# Designing a minibinder for ribosome-binding factor A

Ribosome-binding factor A is a bacterial protein that helps the small ribosomal subunit mature. The site considered here spans the edge of its β-sheet, the helical stretch that follows, and neighbouring loops.

Target sequence: MAKQAKHFSRSDRVAQQLQRDTAELIRAELDHPKASLITITDVEVTRDYSHAKIFYTFLGTPEDAKSIAEKLEAAKGFIRSQLARGISLFKMPELHFEYDHSVERGMALDSLIQQAVSTSAPLDDDEAAAGDHDADAEPKQEG

The starting binder has 88 residues and contacts the target through two helices: NLIKKLKKYLKKYKKLYREDRKAFLKAKKRLIKRALTTDDPELKKFYLKFIKKLKREFRRYMRRYRRAYKFIRKKLKEEEKKEKEKNQ

Backbone model:
Amino acid sequence: MAKQAKHFSRSDRVAQQLQRDTAELIRAELDHPKASLITITDVEVTRDYSHAKIFYTFLGTPEDAKSIAEKLEAAKGFIRSQLARGISLFKMPELHFEYDHSVERGMALDSLIQQAVSTSAPLDDDEAAAGDHDADAEPKQEG
Amino acid sequence: NLIKKLKKYLKKYKKLYREDRKAFLKAKKRLIKRALTTDDPELKKFYLKFIKKLKREFRRYMRRYRRAYKFIRKKLKEEEKKEKEKNQ
């Protein structure tokens, strides 16, 4: 399902296109029997478009995950050249594949909060109980 | 089997999202309270800036979670269809 947001920078549009194209290319072309279990969760592109970090998850064993990582690394040049054919950029970024732990382990909020605490006065502790609704079984679009 | 495994992933990812959303809202609420109650204008600026950073990081997480969840749900539907065709 395509997502619509108010407006995207050019780098955001490039990242979204890279996410879609990389996912399809891996599904179609990666030489691994379990390539169909790879999900591209995010792409971050540097402002000058010199580098793209491609985040992925994998639905398999740790041994298979290691071989997936090795195959992705070995195929970086091929993937980059195929992506370049479908994208209108002056310069194609170098690709960096990184396993996305955030989906499997959750967001690392503790480190962000510790960062805030270490630079400021201690947080109040009277907000510990939050009575939130589980309004949705699926994530909602930002809005 | 793969269908059971995919259902387990959907349940796990949904639980983690609910927990992270609760933690995000709690953290944001505490930081807003500190920003509104501090006498130090530089510390107030810091809290407001950090709230923006926290919101940005949660939006990135939501995007990643949505893509993973959507993928697993799609894969589950495909595998259930294959199972029905195999049993016909």

All structures and binding outcomes here come from a prediction model, and none has been measured. Each variant edits the incumbent, the best binder so far, and is compared with it.

## Contacts with the target's tail, helix and sheet

What does R34→L do in binder helix 1?

Result: It is predicted to destabilize the complex severely. R34 hydrogen-bonds to the backbone of target P122 and L123 and packs against L123. Leucine's side chain cannot form those bonds, which may be why the model finds no reliable placement for the variant.

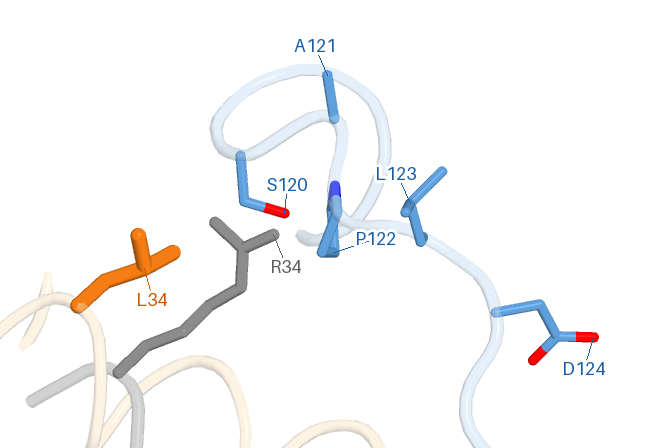
R34→L near target P122 and L123, with the old side chain gray, the new one orange and target residues blue. Each close-up shows one of several predicted models, with close polar atoms joined by dashes; only those that persist from model to model count as bonds in the text.

How does R21→T/R66→Y fare?

Result: A large destabilization is predicted. In the incumbent, R21 grazes target H133 and R66 rests on target Q141. Two positive charges disappear, but with the variant's position uncertain, neither edit can be singled out.

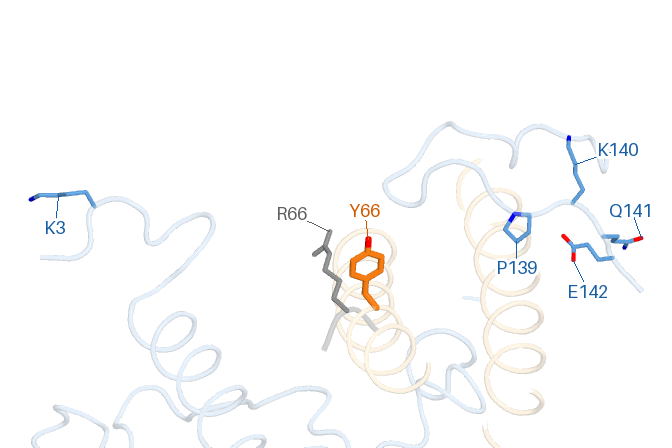
R66→Y beside target P139, K140 and Q141.

What follows from F58→K/R63→K in helix 2?

Result: The pair is predicted to destabilize the complex greatly, leaving no dependable binding mode. F58 lies against target M107, and R63 forms a salt bridge with target D42. Lysine preserves the charge at 63 but introduces one at a hydrophobic contact at 58, plausibly the costlier edit.

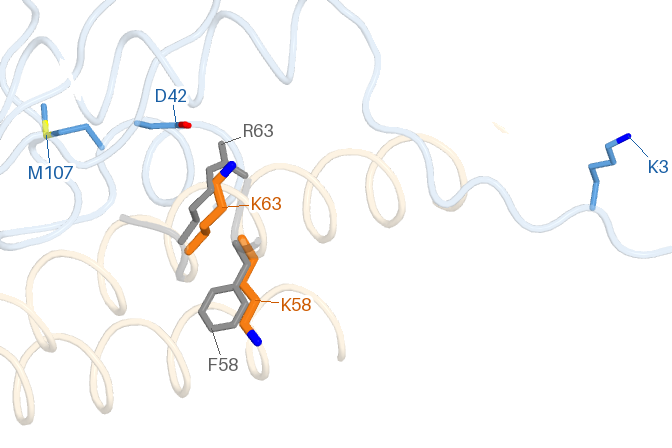
F58→K/R63→K with target M107 and D42.

What about F46→Y?

Result: The complex is predicted to be far less stable. F46 packs against target A116 and T119. The added hydroxyl may fit poorly in this particular arrangement, but the variant cannot be placed well enough to tell.

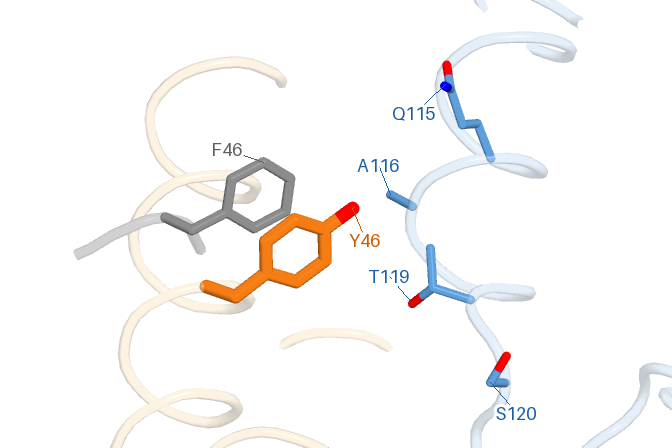
F46→Y facing target A116 and T119.

## Helix 1 and the middle of helix 2

How does I32→V affect the complex?

Result: This edit is predicted to destabilize it. Neither side chain touches the target steadily. Elsewhere, binder D20 loses its contacts with target G106 and M107, including a backbone hydrogen bond, while binder F58 gains target L109. The effect seems indirect, perhaps through packing within the binder.

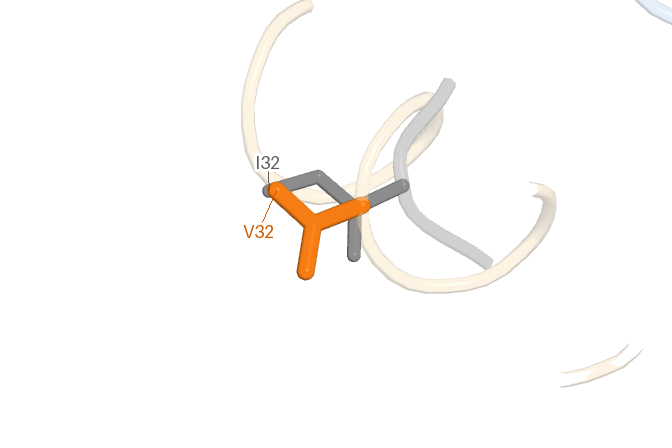
I32→V, with no target residue near enough to draw.

What happens with A23→S/K29→N?

Result: The model predicts a sharp loss of stability and cannot settle on a pose. A23 only brushes target L109, and K29 has no lasting target contact, so contacts explain little. Both replacements generally favor helices less, which could contribute.

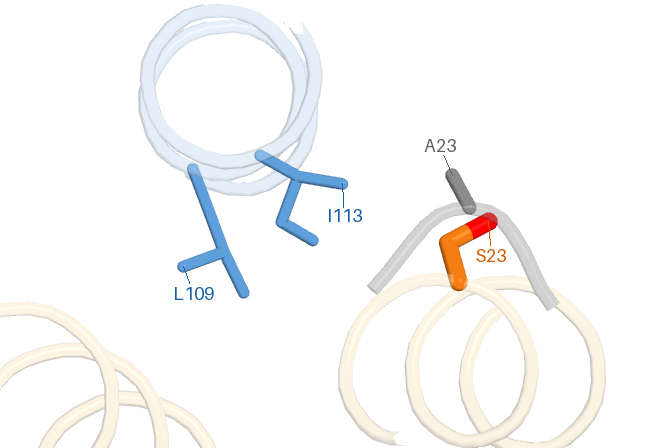
A23→S near target L109 and I113.

How does K53→N/Y61→E compare?

Result: It is predicted to destabilize the complex heavily, and its placement is uncertain. K53 hydrogen-bonds to target Q115, while Y61 covers target S102, G106 and M107. Asparagine has less reach, and glutamate replaces a broad ring with a charge. Either could be responsible.

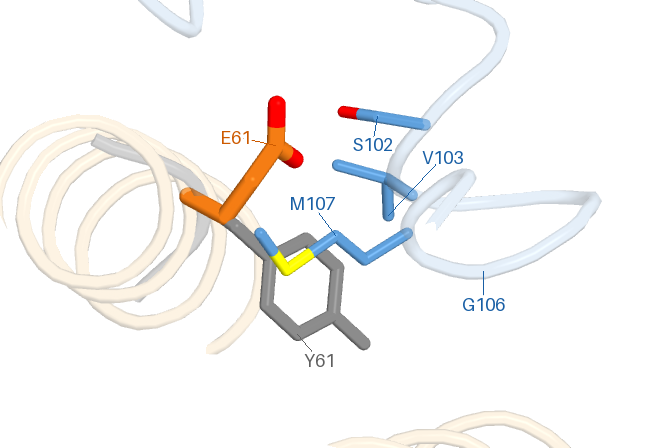
Y61→E, laid onto the earlier pose, with target S102, G106 and M107.

What is the effect of A27→T/L31→R?

Result: Predicted stability falls steeply, with no trustworthy pose. A27 sits against target I113, and L31 lightly touches target A116 and L123. A branched polar residue and a long charged one may both be awkward on this nonpolar surface.

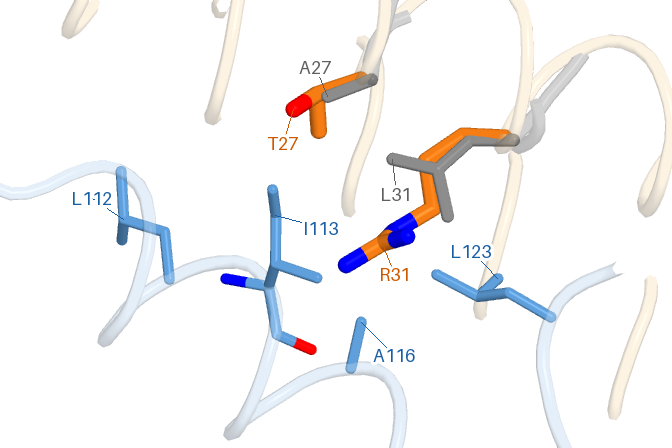
A27→T/L31→R, laid onto the earlier pose, near target I113, A116 and L123.

What does F58→I do?

Result: It is predicted to destabilize the complex severely. The ring that meets target M107 becomes a branched aliphatic group, and the model can no longer position the binder reliably. Together with the earlier lysine, this suggests that position 58 needs aromatic shape as well as hydrophobicity.

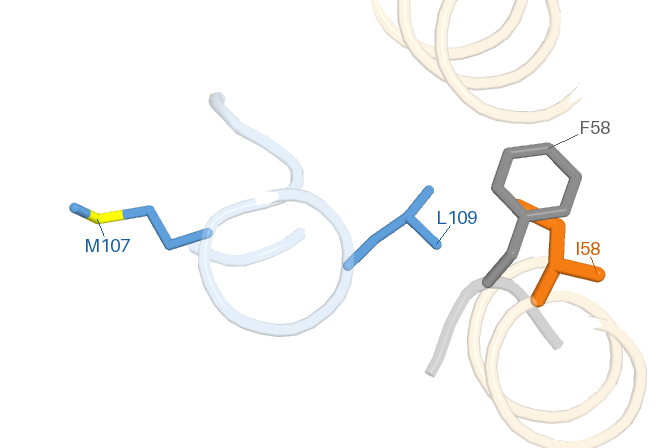
F58→I beside target M107 and L109.

And Y61→R?

Result: Here too a large destabilization is predicted, without a credible pose. Arginine replaces the ring lying over target S102, G106 and M107. Variants with either charge at 61 have now fared poorly, suggesting that this patch prefers a neutral aromatic surface.

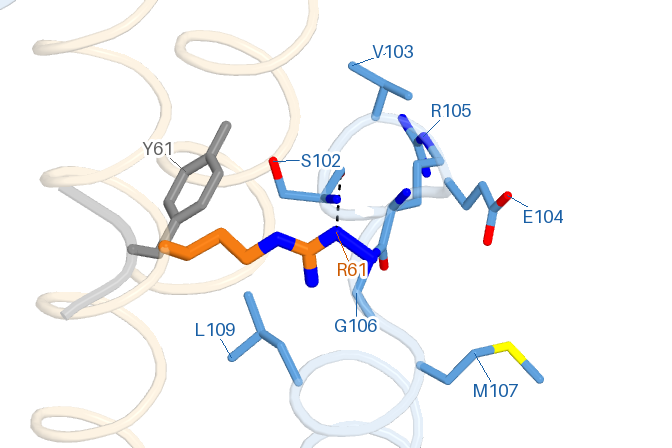
Y61→R with target S102, V103, G106 and M107.

## The target's helical stretch and the adjoining sheet

What comes of L16→I/D20→K in helix 1?

Result: The pair is predicted to stabilize the complex and becomes the incumbent. D20 touched target G106 and M107, hydrogen-bonding to the latter's backbone. K20 instead forms a salt bridge with target D110, bonds to the R105 backbone and packs against G106, L109 and D110. I16 keeps leucine's contact with target E104 but loses R105.

The pose shifts, bringing binder L31, K53 and F58 onto target A116, L112 and L109 respectively, while some older contacts lapse. Pairing opposite charges is an attractive explanation, though neither edit is tested alone.

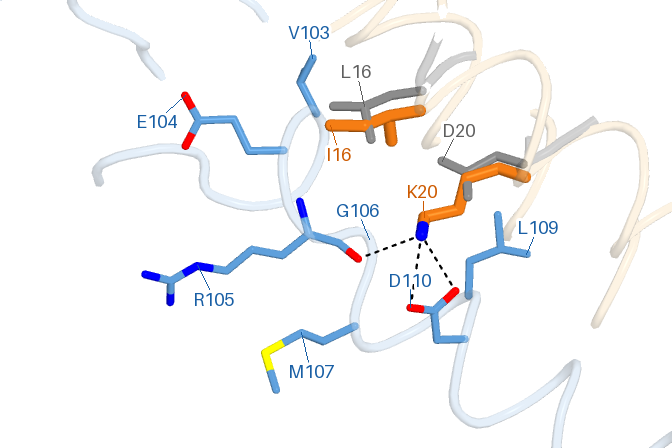
L16→I/D20→K with target E104, R105, L109 and D110.

How does F50→W/R64→K fare?

Result: It is predicted to destabilize the complex greatly, and its binding mode is unresolved. F50 nestles against target L112, Q115 and A116. R64 packs on target T41, D42 and F55 and forms salt bridges with D42, E44 and D100. Tryptophan may be too bulky, or lysine may be unable to engage several acids as arginine's forked tip does.

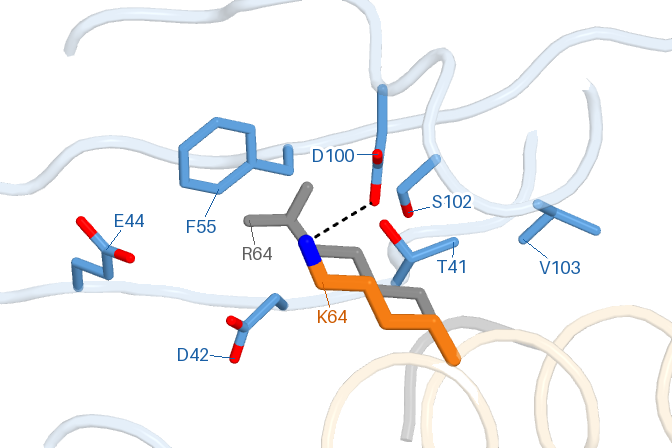
R64→K among target D42, E44, F55 and D100.

What does A68→L do in helix 2?

Result: This edit is predicted to stabilize the complex and is carried forward. Alanine touches only target V103, whereas leucine also reaches T39, probably filling space between the target's helix and sheet. As the pose adjusts, binder K12 gains a salt bridge with target E104 and binder Y17 meets target P139, while K20 leaves target G106.

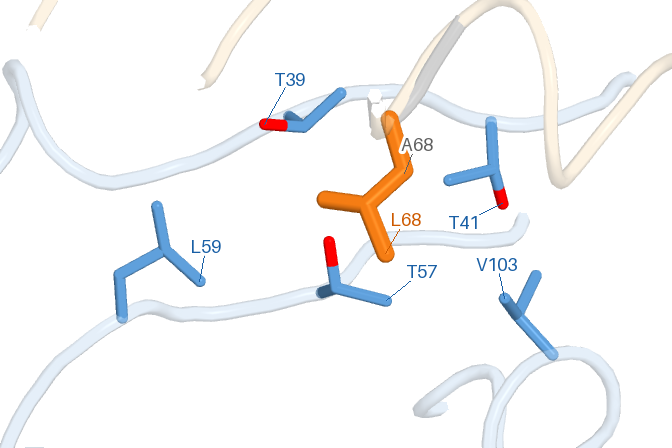
A68→L near target T39 and V103, with the old binder laid onto the new pose.

What happens with F46→R/Y65→A?

Result: Predicted stability is essentially unchanged, so the incumbent stays. F46 touches target T119, whereas R46 merely skims target L123 and D124. A65 keeps tyrosine's contact with target V103 but loses P139. Neither ring appears essential in this design, so the earlier F46→Y result probably depends on its context.

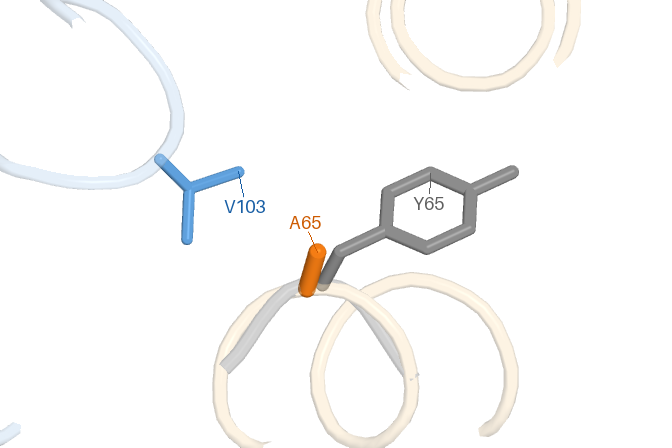
Y65→A beside target V103, with the old binder laid onto the new pose.

## The face around target V103 and the binder's N-terminal end

What is the effect of F58→Y/Y61→W?

Result: Together they are predicted to stabilize the complex, giving a new incumbent. Y58 retains phenylalanine's contact with target L109. W61, like Y61, packs against target V103 and L109 and hydrogen-bonds to the V103 backbone, but it trades packing on S102 for a bond to that backbone.

In the shifted pose, binder Y13 gains a hydrogen bond to target E104 and R34 packs on target L123, while K20 loses its bond to target R105. Both edited positions remain aromatic, consistent with the earlier inferences, but their contributions cannot be separated.

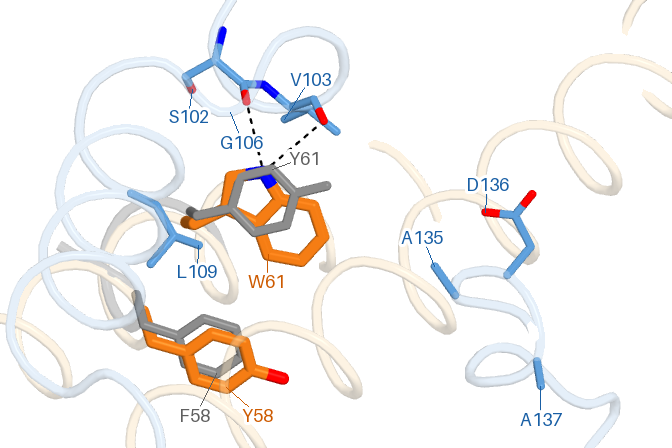
F58→Y/Y61→W with target S102, V103 and L109.

How does K4→E compare?

Result: It is predicted to leave stability about the same and is not kept. Neither residue contacts the target steadily, which probably explains why reversing the charge matters little, although the pose moves and binder R34 stops packing on target L123.

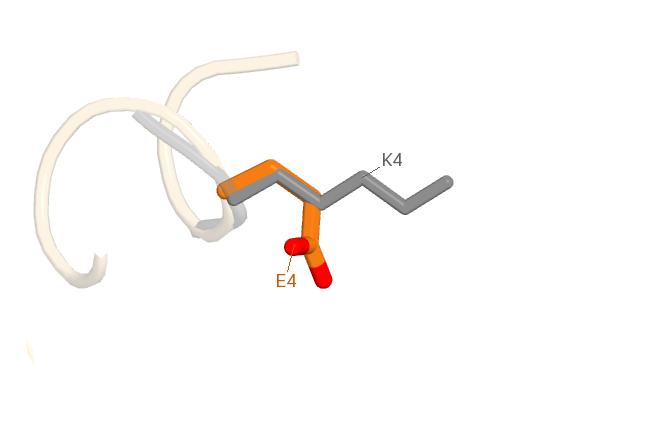
K4→E, with the old binder laid onto the new pose and no target residue in range.

What follows from Y13→H/A27→S?

Result: The variant is predicted to destabilize the complex and is set aside. H13 still touches target E104 but lacks tyrosine's hydrogen bond to it and its packing on V103. S27 only grazes target I113, where alanine packs. Binder R30 also loses its bond to the target V117 backbone. Either edit may be loosening helix 1's fit.

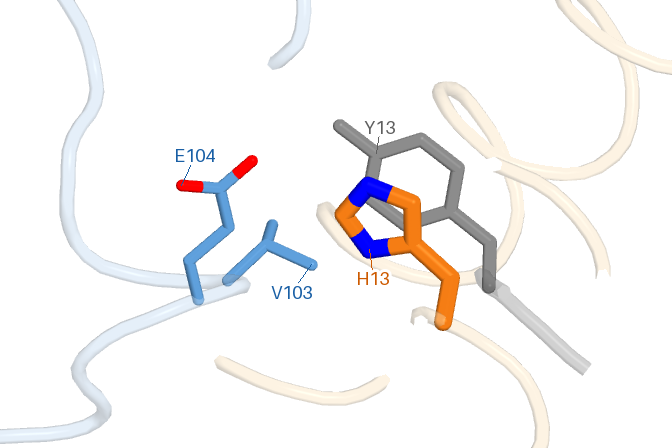
Y13→H beside target V103 and E104.

## The resulting interface

The best design carries L16→I/D20→K/F58→Y/Y61→W/A68→L. It is predicted to form a much more stable complex than the starting binder, and its interface is modelled with confidence.

Final sequence: NLIKKLKKYLKKYKKIYREKRKAFLKAKKRLIKRALTTDDPELKKFYLKFIKKLKREYRRWMRRYRRLYKFIRKKLKEEEKKEKEKNQ

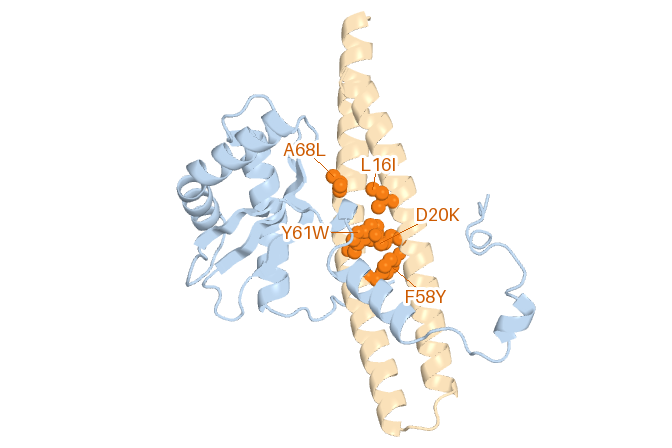
The final complex, with the target pale blue, the binder pale orange and side chains that differ from the start as orange spheres.

## What this target wants from a binder

The predictions favor nonpolar cover along the target's helical stretch: aromatic rings at binder 58 and 61 against L109 and V103, and leucine at 68 between V103 and T39. The best design also keeps binder Y13 on target V103, A27 on I113, F50 on L112 and F71 on L59, though none is tested alone.

Around this packing, the models favor positive side chains facing target acids: K12 with E104, K20 with D110, and R60, R63, R64 and R67 at the patch formed by D42, E44 and D100. Binder R34 seems to need its ability to hydrogen-bond to the backbone of the target's 120–123 loop.

The predictions argue against non-aromatic residues at 58, charges at 61, leucine at 34 and valine at 32. Paired edits also counsel caution with polar residues at 27, tryptophan at 50 and lysine at 64.